# Side-chain replacements in a minibinder against a phage tail protein

The binder covers a surface of a bacterial phage tail protein, possibly a single domain of it, that is built mainly from strands. Aromatic and other nonpolar side chains lie among exposed backbone groups, with several acidic residues nearby. The 87-residue minibinder lays two helices across this surface. All structures and binding effects described here are computational predictions, with no experimental measurement behind them.

Target sequence: MTTKIIAVSGGFYFFGTEVKAPDGYVSLKSAAMFGGFGGGKGLPGVSRGDKSATVTLDRFDADEELFFPLTAVFAVMPSIDLYAFKGTTIR

Starting binder: SRRKRRALRRLRRIVRKIMRGVRRIERGYMRKYNRAFREIRRDGGDSKKIKELHEQFLKFQDEAGKIRRPLRKILRIIDELEEELEQ

Co-folded model of the target and the binder:
């Protein structure tokens, strides 16, 4: 599973498909930025697709590849495909 | 009390509106950052330009965090106060 949620400096979260990155970076394709999430179990609940979990995503263009310097990344978490998740609202 | 609950709902709306603005700015910055990064790589990957762009990214994220963290704390406080009013 290459779909990931990443936690970035400043309290920002992103979802996308992890792809090969230059040394010192994490790269995501088909990416979105979190608008918010809920459902009682926090981010792990979203990543698992818990029945009560909700998340709002702001998509980048499908062909955009995002690059995050590893020094800004606090966590990389496996995730279900949030674009297919019933608790997801796309903006 | 009804007056207190109404005031909390109003404050929550204001804070959420500000948070939406911050997210819009961050998204715009991410597009610009990633465009600049791709351009530098396409032009030969000048390591000095990449380092400068990386430093700008870290600085922007740090400043954005200084704005977002207090706003998130305010939202948590509002949630706690609403819970107290329900009891």
């Amino acid at each position: 599973m290459t779909t990931k949620i990443i936690a970035v400096s400043g309290g920002f979260y992103f979802f996308g498909t992890e792809v090969k990155a230059p040394d010192g970076y994490v790269s995501l394709k088909s990416a979105a930025m979190f608008g918010g999430f809920g459902g009682g179990k926090g981010l792990p609940g979203v990543s698992r697709g818990d029945k009560s979990a909700t998340v709002t995503l702001d998509r980048f263009d499908a062909d955009e590849e995002l690059f995050f310097p590893l020094t800004a990344v606090f966590a990389v978490m496996p995730s279900i495909d949030l674009y297919a998740f019933k608790g997801t609202t796309i903006r | 009390s009804r007056r207190k609950r109404r005031a909390l709902r109003r404050l929550r709306r204001i804070v959420r509106k500000i948070m939406r603005g911050v997210r819009r700015i961050e998204r715009g910055y991410m597009r610009k950052y990633n465009r600049a990064f791709r351009e530098i790589r396409r032009d030969g990957g000048d390591s000095k330009k990449i380092k400068e762009l990386h430093e700008q990214f870290l600085k922007f994220q740090d400043e954005a965090g200084k704005i977002r963290r207090p706003l998130r704390k305010i939202l948590r406080i509002i949630d706690e106060l609403e819970e107290e009013l329900e009891q």

Each candidate is built on, and compared with, the best design so far, called the template. Replacements always refer to binder residues.

## Ala64→Arg/Arg72→Tyr

The first candidate, Ala64→Arg/Arg72→Tyr, is predicted to hurt binding and is set aside. In the template's second helix, Ala64 rests against target Phe12, while Arg72 has no stable partner. A long, charged side chain may suit that aromatic ring poorly, but the candidate cannot be placed reliably on the target, so the cause is uncertain.

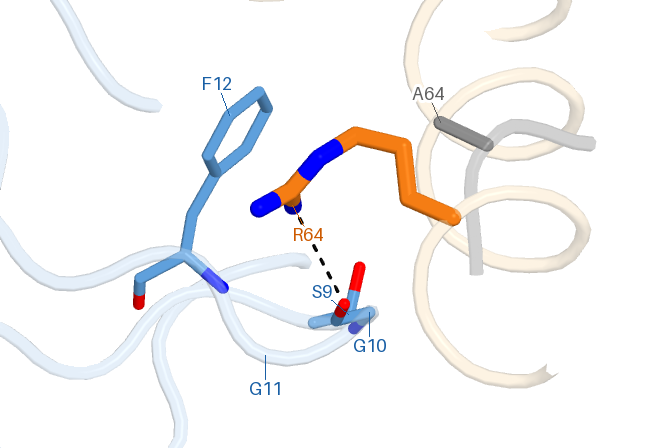
Ala64→Arg beside target Ser9, Gly10, Gly11 and Phe12, with the old side chain gray, the new one orange and target residues blue. Throughout, dashed lines are the polar contacts of just the one model drawn; the text follows the consensus of the predictions, so the two can differ.

## Tyr33→Pro/Arg69→Asn

The modelled grip of Tyr33→Pro/Arg69→Asn loosens sharply, and the template stays. Tyr33, in the first helix, only grazes target Tyr25, Phe67 and Pro69, and Arg69, in the second, makes no lasting contact. No dependable binding geometry emerges. Proline lacks the backbone hydrogen-bond donor that a helix needs, so distortion of the first helix is a plausible explanation.

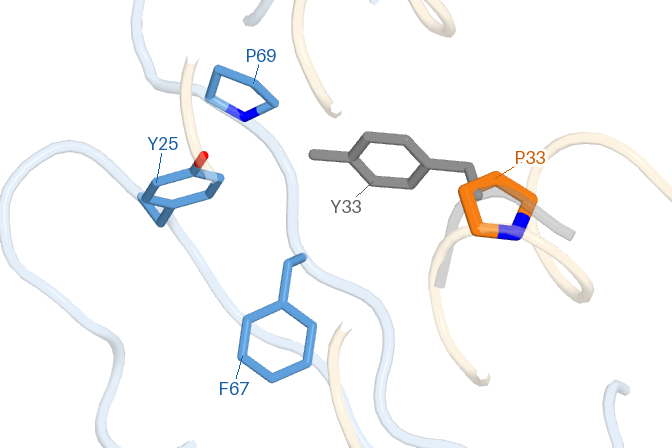
Tyr33→Pro with target Tyr25, Phe67 and Pro69.

## Tyr33→Phe/Phe37→Lys

Introducing Tyr33→Phe/Phe37→Lys greatly decreases predicted affinity, and neither replacement is kept. Again the binder's placement is uncertain. Position 33 loses only a hydroxyl, whereas position 37 exchanges a ring lying against target Tyr25 and Phe67 for a flexible, charged chain. The lysine seems the likelier cause, although it is not tested alone.

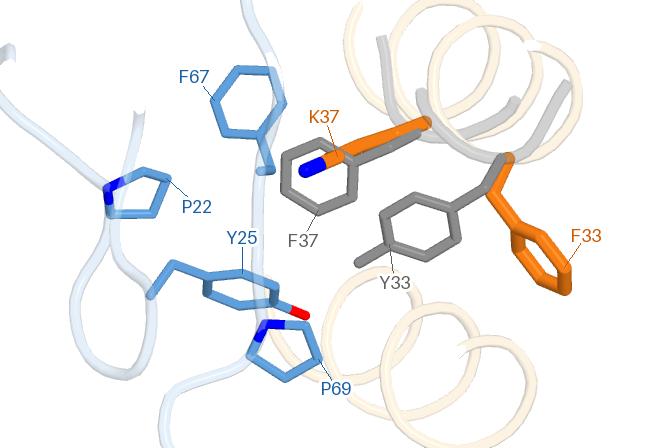
Tyr33→Phe/Phe37→Lys overlaid on the template's pose, with target Pro22, Tyr25, Phe67 and Pro69.

## Glu26→Val/Arg27→Met

For Glu26→Val/Arg27→Met, the computed effect is strongly favorable, and this candidate becomes the template. Both positions lie in the first helix. Val26 keeps the glutamate's contacts with target Phe12 and Met33. Met27 meets target Phe60, as the arginine does, and also reaches Met33 and Asp58.

Elsewhere, binder Val22 now touches target Phe12, Tyr33 touches Pro69 and Arg68 packs against Gly11, while binder Arg31 loses its salt bridge to Asp61. Burying a charge is costly, so covering this largely nonpolar patch with hydrophobic side chains probably explains the gain, which belongs to the pair.

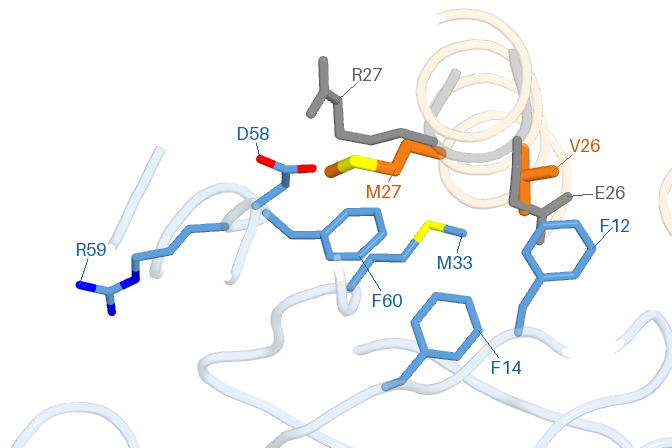
Glu26→Val/Arg27→Met with target Phe12, Phe14, Met33, Asp58, Arg59 and Phe60.

## Met30→Glu/Phe57→Ala

Next comes Met30→Glu/Phe57→Ala, which is expected to hurt binding severely and is dropped. Met30, in the first helix, sits among target Phe14, Phe60 and Phe68; glutamate loses Phe68 and brings a charge to the remaining rings. In the second helix, Phe57 covers target Val8, Pro69 and Ala72, none of which alanine holds. Binder Gln61 also loses its hydrogen bond to the target's Ser9 backbone. Either replacement could plausibly undermine the nonpolar core of the interface.

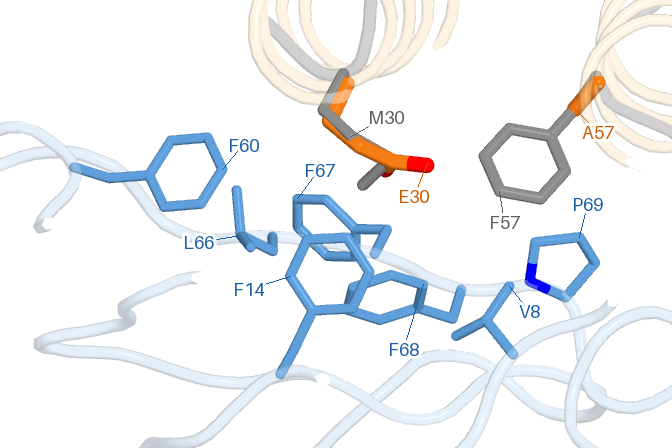
Met30→Glu/Phe57→Ala with target Val8, Phe14, Phe60, Phe68 and Pro69.

## Arg23→Asn/Leu58→Thr

With Arg23→Asn/Leu58→Thr, the predicted grip neither tightens nor loosens appreciably, so the template stands. Asn23, in the first helix, still touches target Met33 but gives up the arginine's packing and backbone hydrogen bond at Gly35. Thr58, in the second, merely brushes target Ser9 and Ala72, where leucine rests on Ala72. Binder Arg20 gains contact with target Arg91, while Val22, Phe37 and Arg68 lose some packing. The lost contacts appear dispensable here.

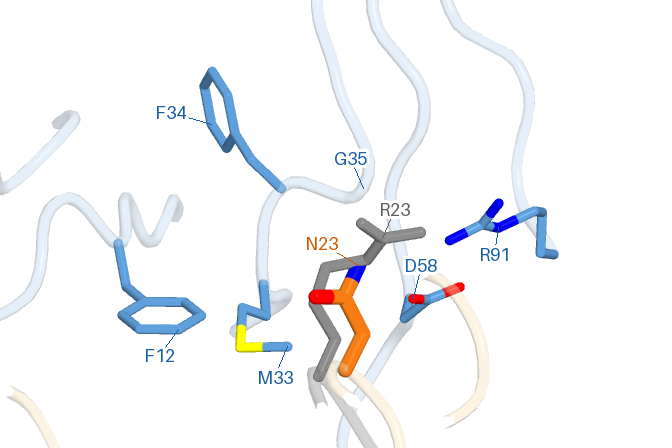
Arg23→Asn with target Phe12, Met33, Gly35, Asp58 and Arg91.

## Val26→Ala/Met30→Ile

Introducing Val26→Ala/Met30→Ile decreases computed affinity, and the pair is not retained. Ala26 keeps target Phe12 but no longer reaches Met33. Ile30 keeps Phe14 and Phe60 but trades Phe68 for Leu66. Contacts shift along the second helix too: binder Phe57 picks up Phe68, and Gln61 loses its bond to Ser9. Both new side chains remain nonpolar, which suggests that reach and shape matter as well as hydrophobicity.

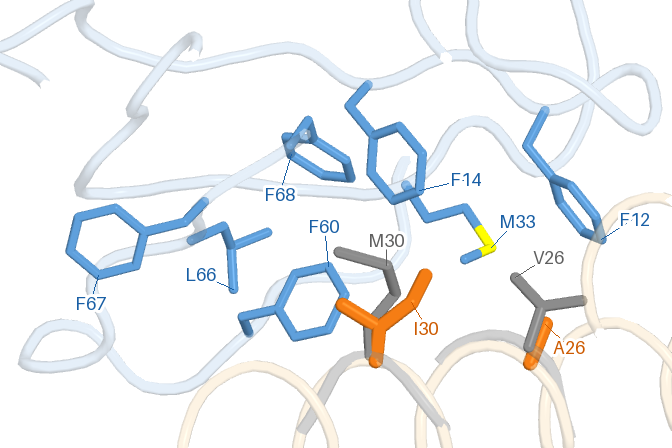
Val26→Ala/Met30→Ile with target Phe12, Phe14, Met33, Phe60, Leu66 and Phe68.

## Phe37→Trp/Arg68→Ala

The predicted effect of Phe37→Trp/Arg68→Ala is roughly neutral, and the template is unchanged. Tryptophan preserves the packing against target Pro22, Tyr25 and Phe67 and adds a hydrogen bond to Tyr25. Ala68, in the second helix, still touches target Phe12 but loses the arginine's hydrogen bond to the Gly11 backbone. Binder Arg72, one turn along, takes over that bond, which may cushion the loss.

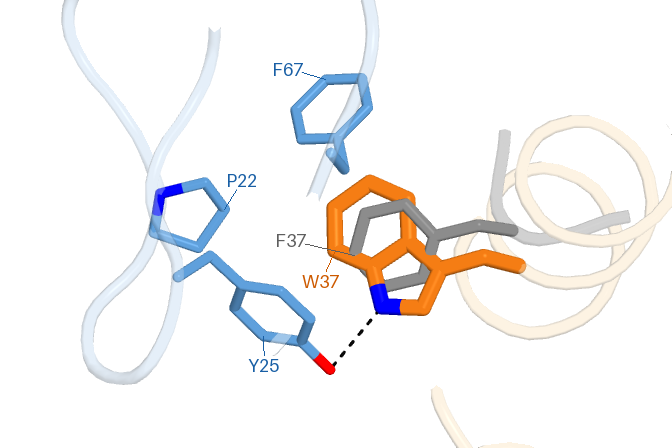
Phe37→Trp with target Pro22, Tyr25 and Phe67.

## Asn34→Asp/Leu58→Asn

The candidate Asn34→Asp/Leu58→Asn is modelled as harming binding and goes no further. Asp34, in the first helix, keeps the asparagine's packing on target Leu66 and Phe67 and its hydrogen bond to the Phe67 backbone. Asn58 only skims target Thr71 and Ala72. Since thinner contact at position 58 is tolerated with threonine, the partly buried charge at position 34 may be responsible, though the contacts do not settle this.

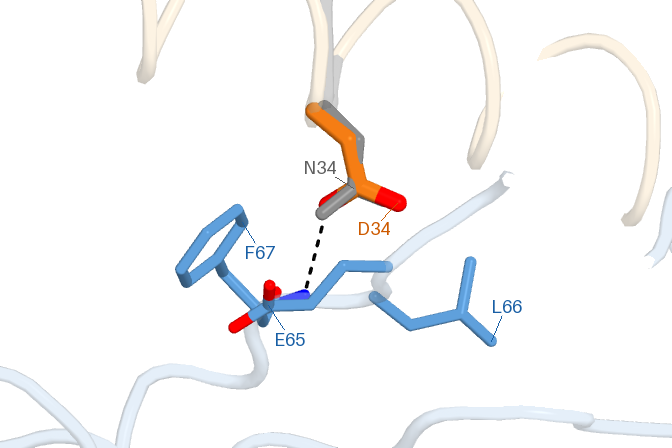
Asn34→Asp with target Glu65, Leu66 and Phe67.

## Arg23→Lys/Gln61→Lys

The computed grip of Arg23→Lys/Gln61→Lys loosens greatly, and the candidate is discarded. Lys23 reproduces the arginine's contacts with target Met33 and Gly35, including the hydrogen bond. Lys61, in the second helix, lies against target Val8 and Ser9 but lacks the glutamine's bond to the Ser9 backbone, and binder Val22 slips off Phe12. Exchanging a hydrogen-bonded amide for a charge beside a nonpolar residue is the more likely liability.

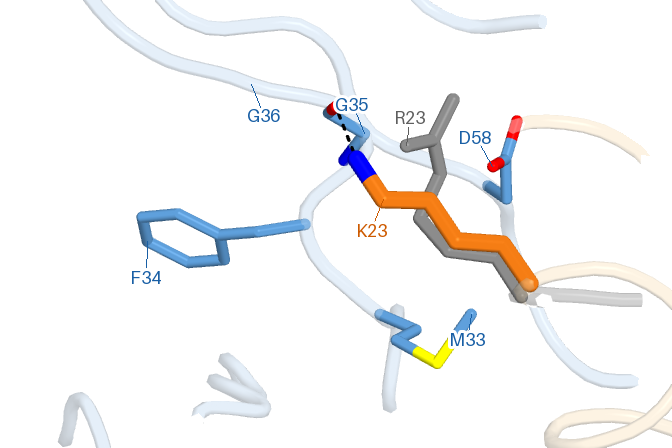
Arg23→Lys with target Met33, Phe34, Gly35, Gly36 and Asp58.

## Arg23→Lys/Arg31→Ser

Introducing Arg23→Lys/Arg31→Ser leaves predicted affinity essentially unchanged, and the template remains. Lys23 again bonds to the target's Gly35 backbone and here also touches Phe12. Ser31, in the first helix, loses the packing on target Phe60 and substitutes a hydrogen bond for the salt bridge to Glu64. That salt bridge therefore seems inessential. Tolerance of Lys23 here also points to Lys61 as the main problem in the preceding candidate.

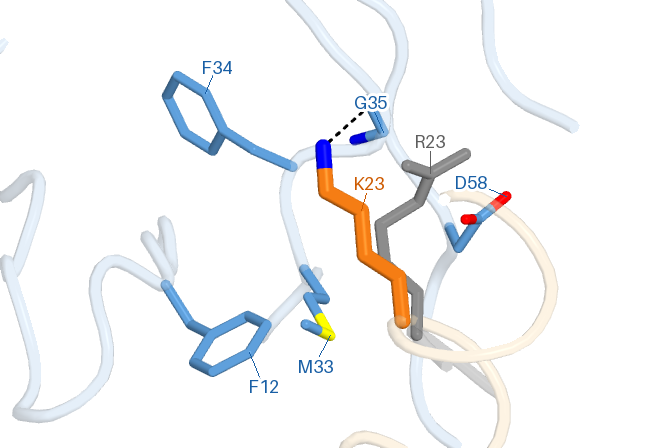
Arg23→Lys with target Phe12, Met33, Phe34, Gly35 and Asp58.

## Phe37→Arg/Ala64→Leu

For Phe37→Arg/Ala64→Leu, the modelled effect is strongly unfavorable, and neither replacement is adopted. Arg37 still meets target Tyr25 and Phe67 but loses Pro22, while Leu64 touches Phe12 as alanine does. Binder Arg38 and Gln61 lose their hydrogen bonds to the target backbone at Glu65 and Ser9, respectively. Alongside the lysine and tryptophan candidates, this suggests that position 37 prefers an aromatic ring to a positive charge, although Leu64 may contribute.

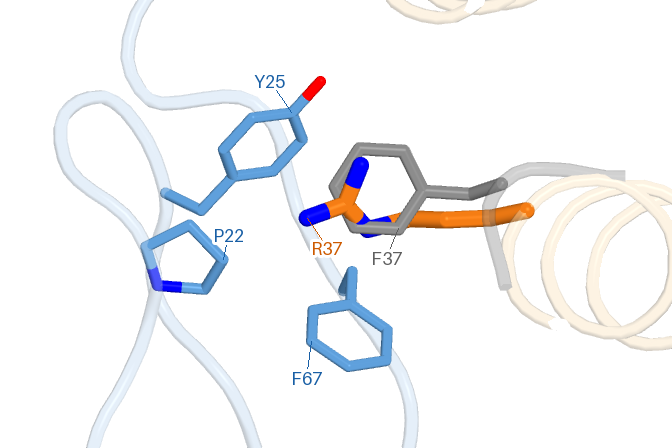
Phe37→Arg with target Pro22, Tyr25 and Phe67.

## Ile50→Tyr/Gln61→Ser

Turning to Ile50→Tyr/Gln61→Ser, the prediction is weaker binding, so the template is retained. Position 50, in the second helix, goes from scarcely touching target Tyr25 to hydrogen bonding with it through the binder's backbone. Ser61 stays against target Ser9 but loses the backbone bond, perhaps because it is too short. Binder Arg41 gains a salt bridge to target Glu65 as Arg38 loses its bond there. The new polar contacts apparently fail to offset the losses.

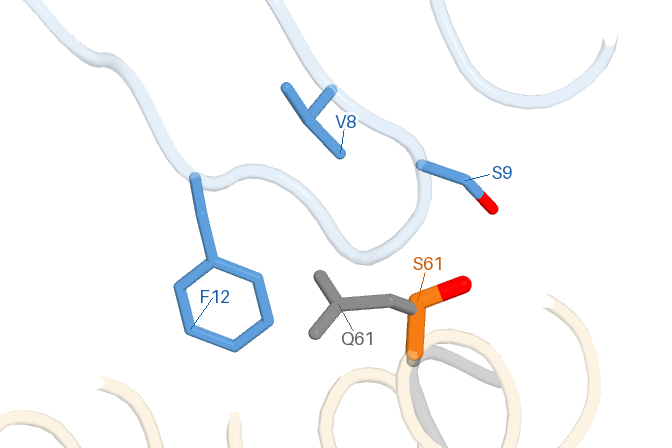
Gln61→Ser with target Val8, Ser9 and Phe12.

## Met27→Ile/Arg41→Met

The expected grip of Met27→Ile/Arg41→Met loosens, and the pair is left behind. Ile27 touches the same target residues as methionine: Met33, Asp58 and Phe60. Further along the first helix, Met41 loses the arginine's contact with target Pro22. That loss may matter, or the branched isoleucine may fit less snugly; the contacts cannot distinguish the two.

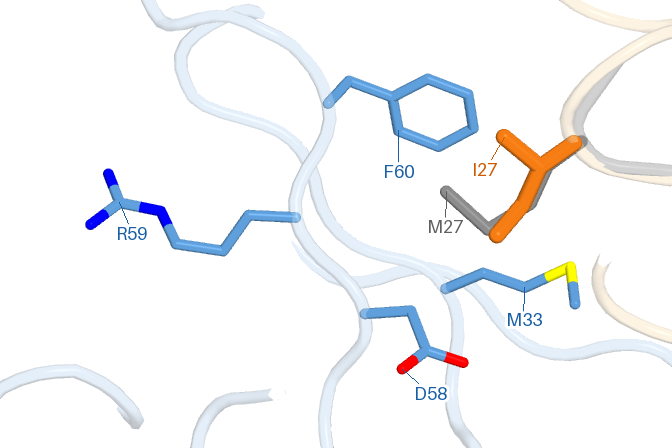
Met27→Ile with target Met33, Asp58, Arg59 and Phe60.

## Val22→Leu/Ala64→Met

Introducing Val22→Leu/Ala64→Met leaves modelled affinity about where it is, and the template stays. These positions meet target Phe12 from the first and second helices, respectively, both before and after replacement. There seems to be room for larger nonpolar side chains, but they find no new partners. Bulk alone is thus unlikely to explain the earlier outcomes involving position 64.

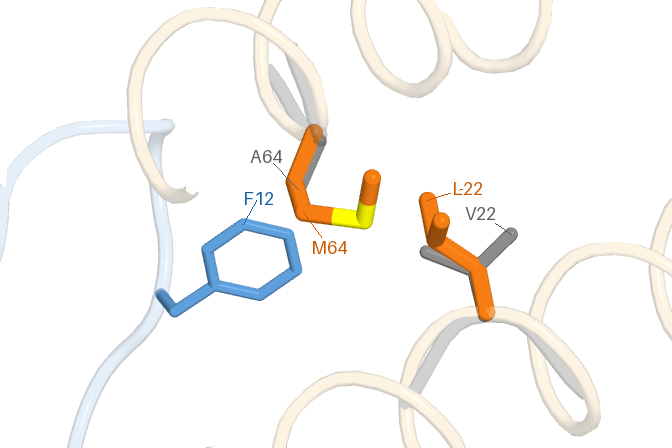
Val22→Leu/Ala64→Met with target Phe12.

## Met30→Phe/Arg68→Lys

The computed effect of Met30→Phe/Arg68→Lys is markedly unfavorable, and the candidate is rejected. Phe30 still contacts target Phe14, Phe60 and Phe68. Lys68 keeps the Gly11 backbone bond and the Phe12 contact but no longer packs against Gly11, and binder Val22 leaves Phe12. These modest changes do not explain so large a decline. Because position 68 tolerates alanine in another candidate, one inference is that a rigid ring fits the aromatic cluster less well than flexible methionine.

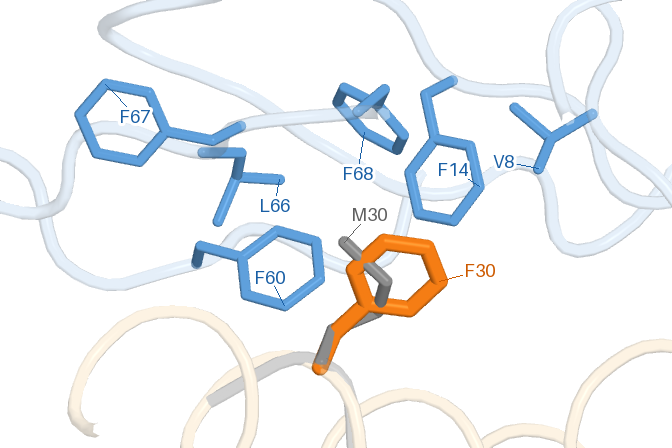
Met30→Phe with target Val8, Phe14, Phe60, Leu66, Phe67 and Phe68.

## Ala36→Glu/His54→Glu

The candidate Ala36→Glu/His54→Glu is predicted to help binding and becomes the template. Position 36, in the first helix, has no persistent target contact in either form. In the second helix, His54 touches target Pro69 and hydrogen bonds to Thr71; Glu54 keeps Pro69 but instead packs against and hydrogen bonds to Tyr25. Binder Tyr33 now also packs and bonds with Tyr25, and Leu58 reaches Thr71.

A carboxylate is a good acceptor for a tyrosine hydroxyl, so this network plausibly underlies the gain. Glu36 may help indirectly, for example by offsetting some of the binder's abundant positive charge.

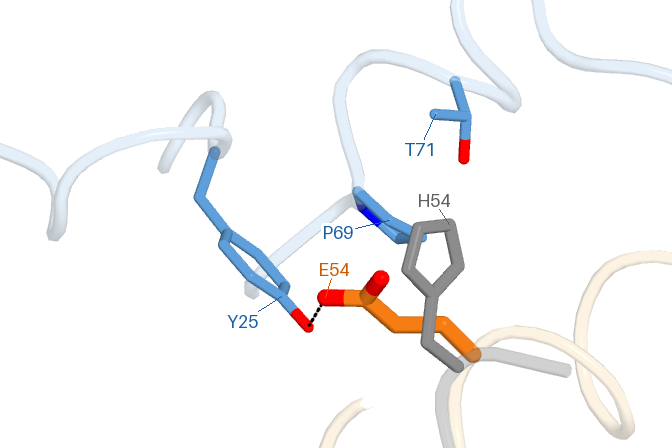
His54→Glu with target Tyr25, Pro69 and Thr71.

## The resulting design

The best design overall carries Glu26→Val/Arg27→Met/Ala36→Glu/His54→Glu. It is predicted to bind far better than the starting binder, and its interface is modelled with confidence.

Final binder: SRRKRRALRRLRRIVRKIMRGVRRIVMGYMRKYNREFREIRRDGGDSKKIKELEEQFLKFQDEAGKIRRPLRKILRIIDELEEELEQ

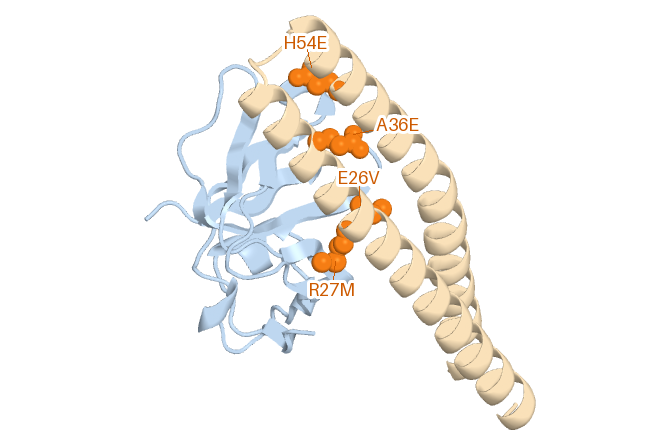
The whole final complex, with the target pale blue, the binder pale orange and side chains that differ from the start as orange spheres.

## What the target asks of a binder

Because every candidate pairs two replacements, preferences at single positions are inferences. The predictions favor a nonpolar core: binder Val26 and Met27 over target Phe12, Met33 and Phe60, flexible Met30 among Phe14, Phe60 and Phe68, and Phe57 over Val8, Pro69 and Ala72. Binder position 37 appears to need an aromatic ring, phenylalanine or tryptophan, against target Pro22, Tyr25 and Phe67.

Around this core, the predictions favor well-placed hydrogen bonds: the neutral amides of binder Asn34 and Gln61 to the target backbone at Phe67 and Ser9, and binder Tyr33 and Glu54 to target Tyr25. Binder positions 23 and 31 look permissive, and positions 22 and 64 accept somewhat larger nonpolar side chains without predicted benefit.

The predictions argue against charges at binder positions 30, 34, 37 and 61, shorter side chains at 26, 57 and 61, branched or aromatic substitutes for Met30, and proline within the first helix.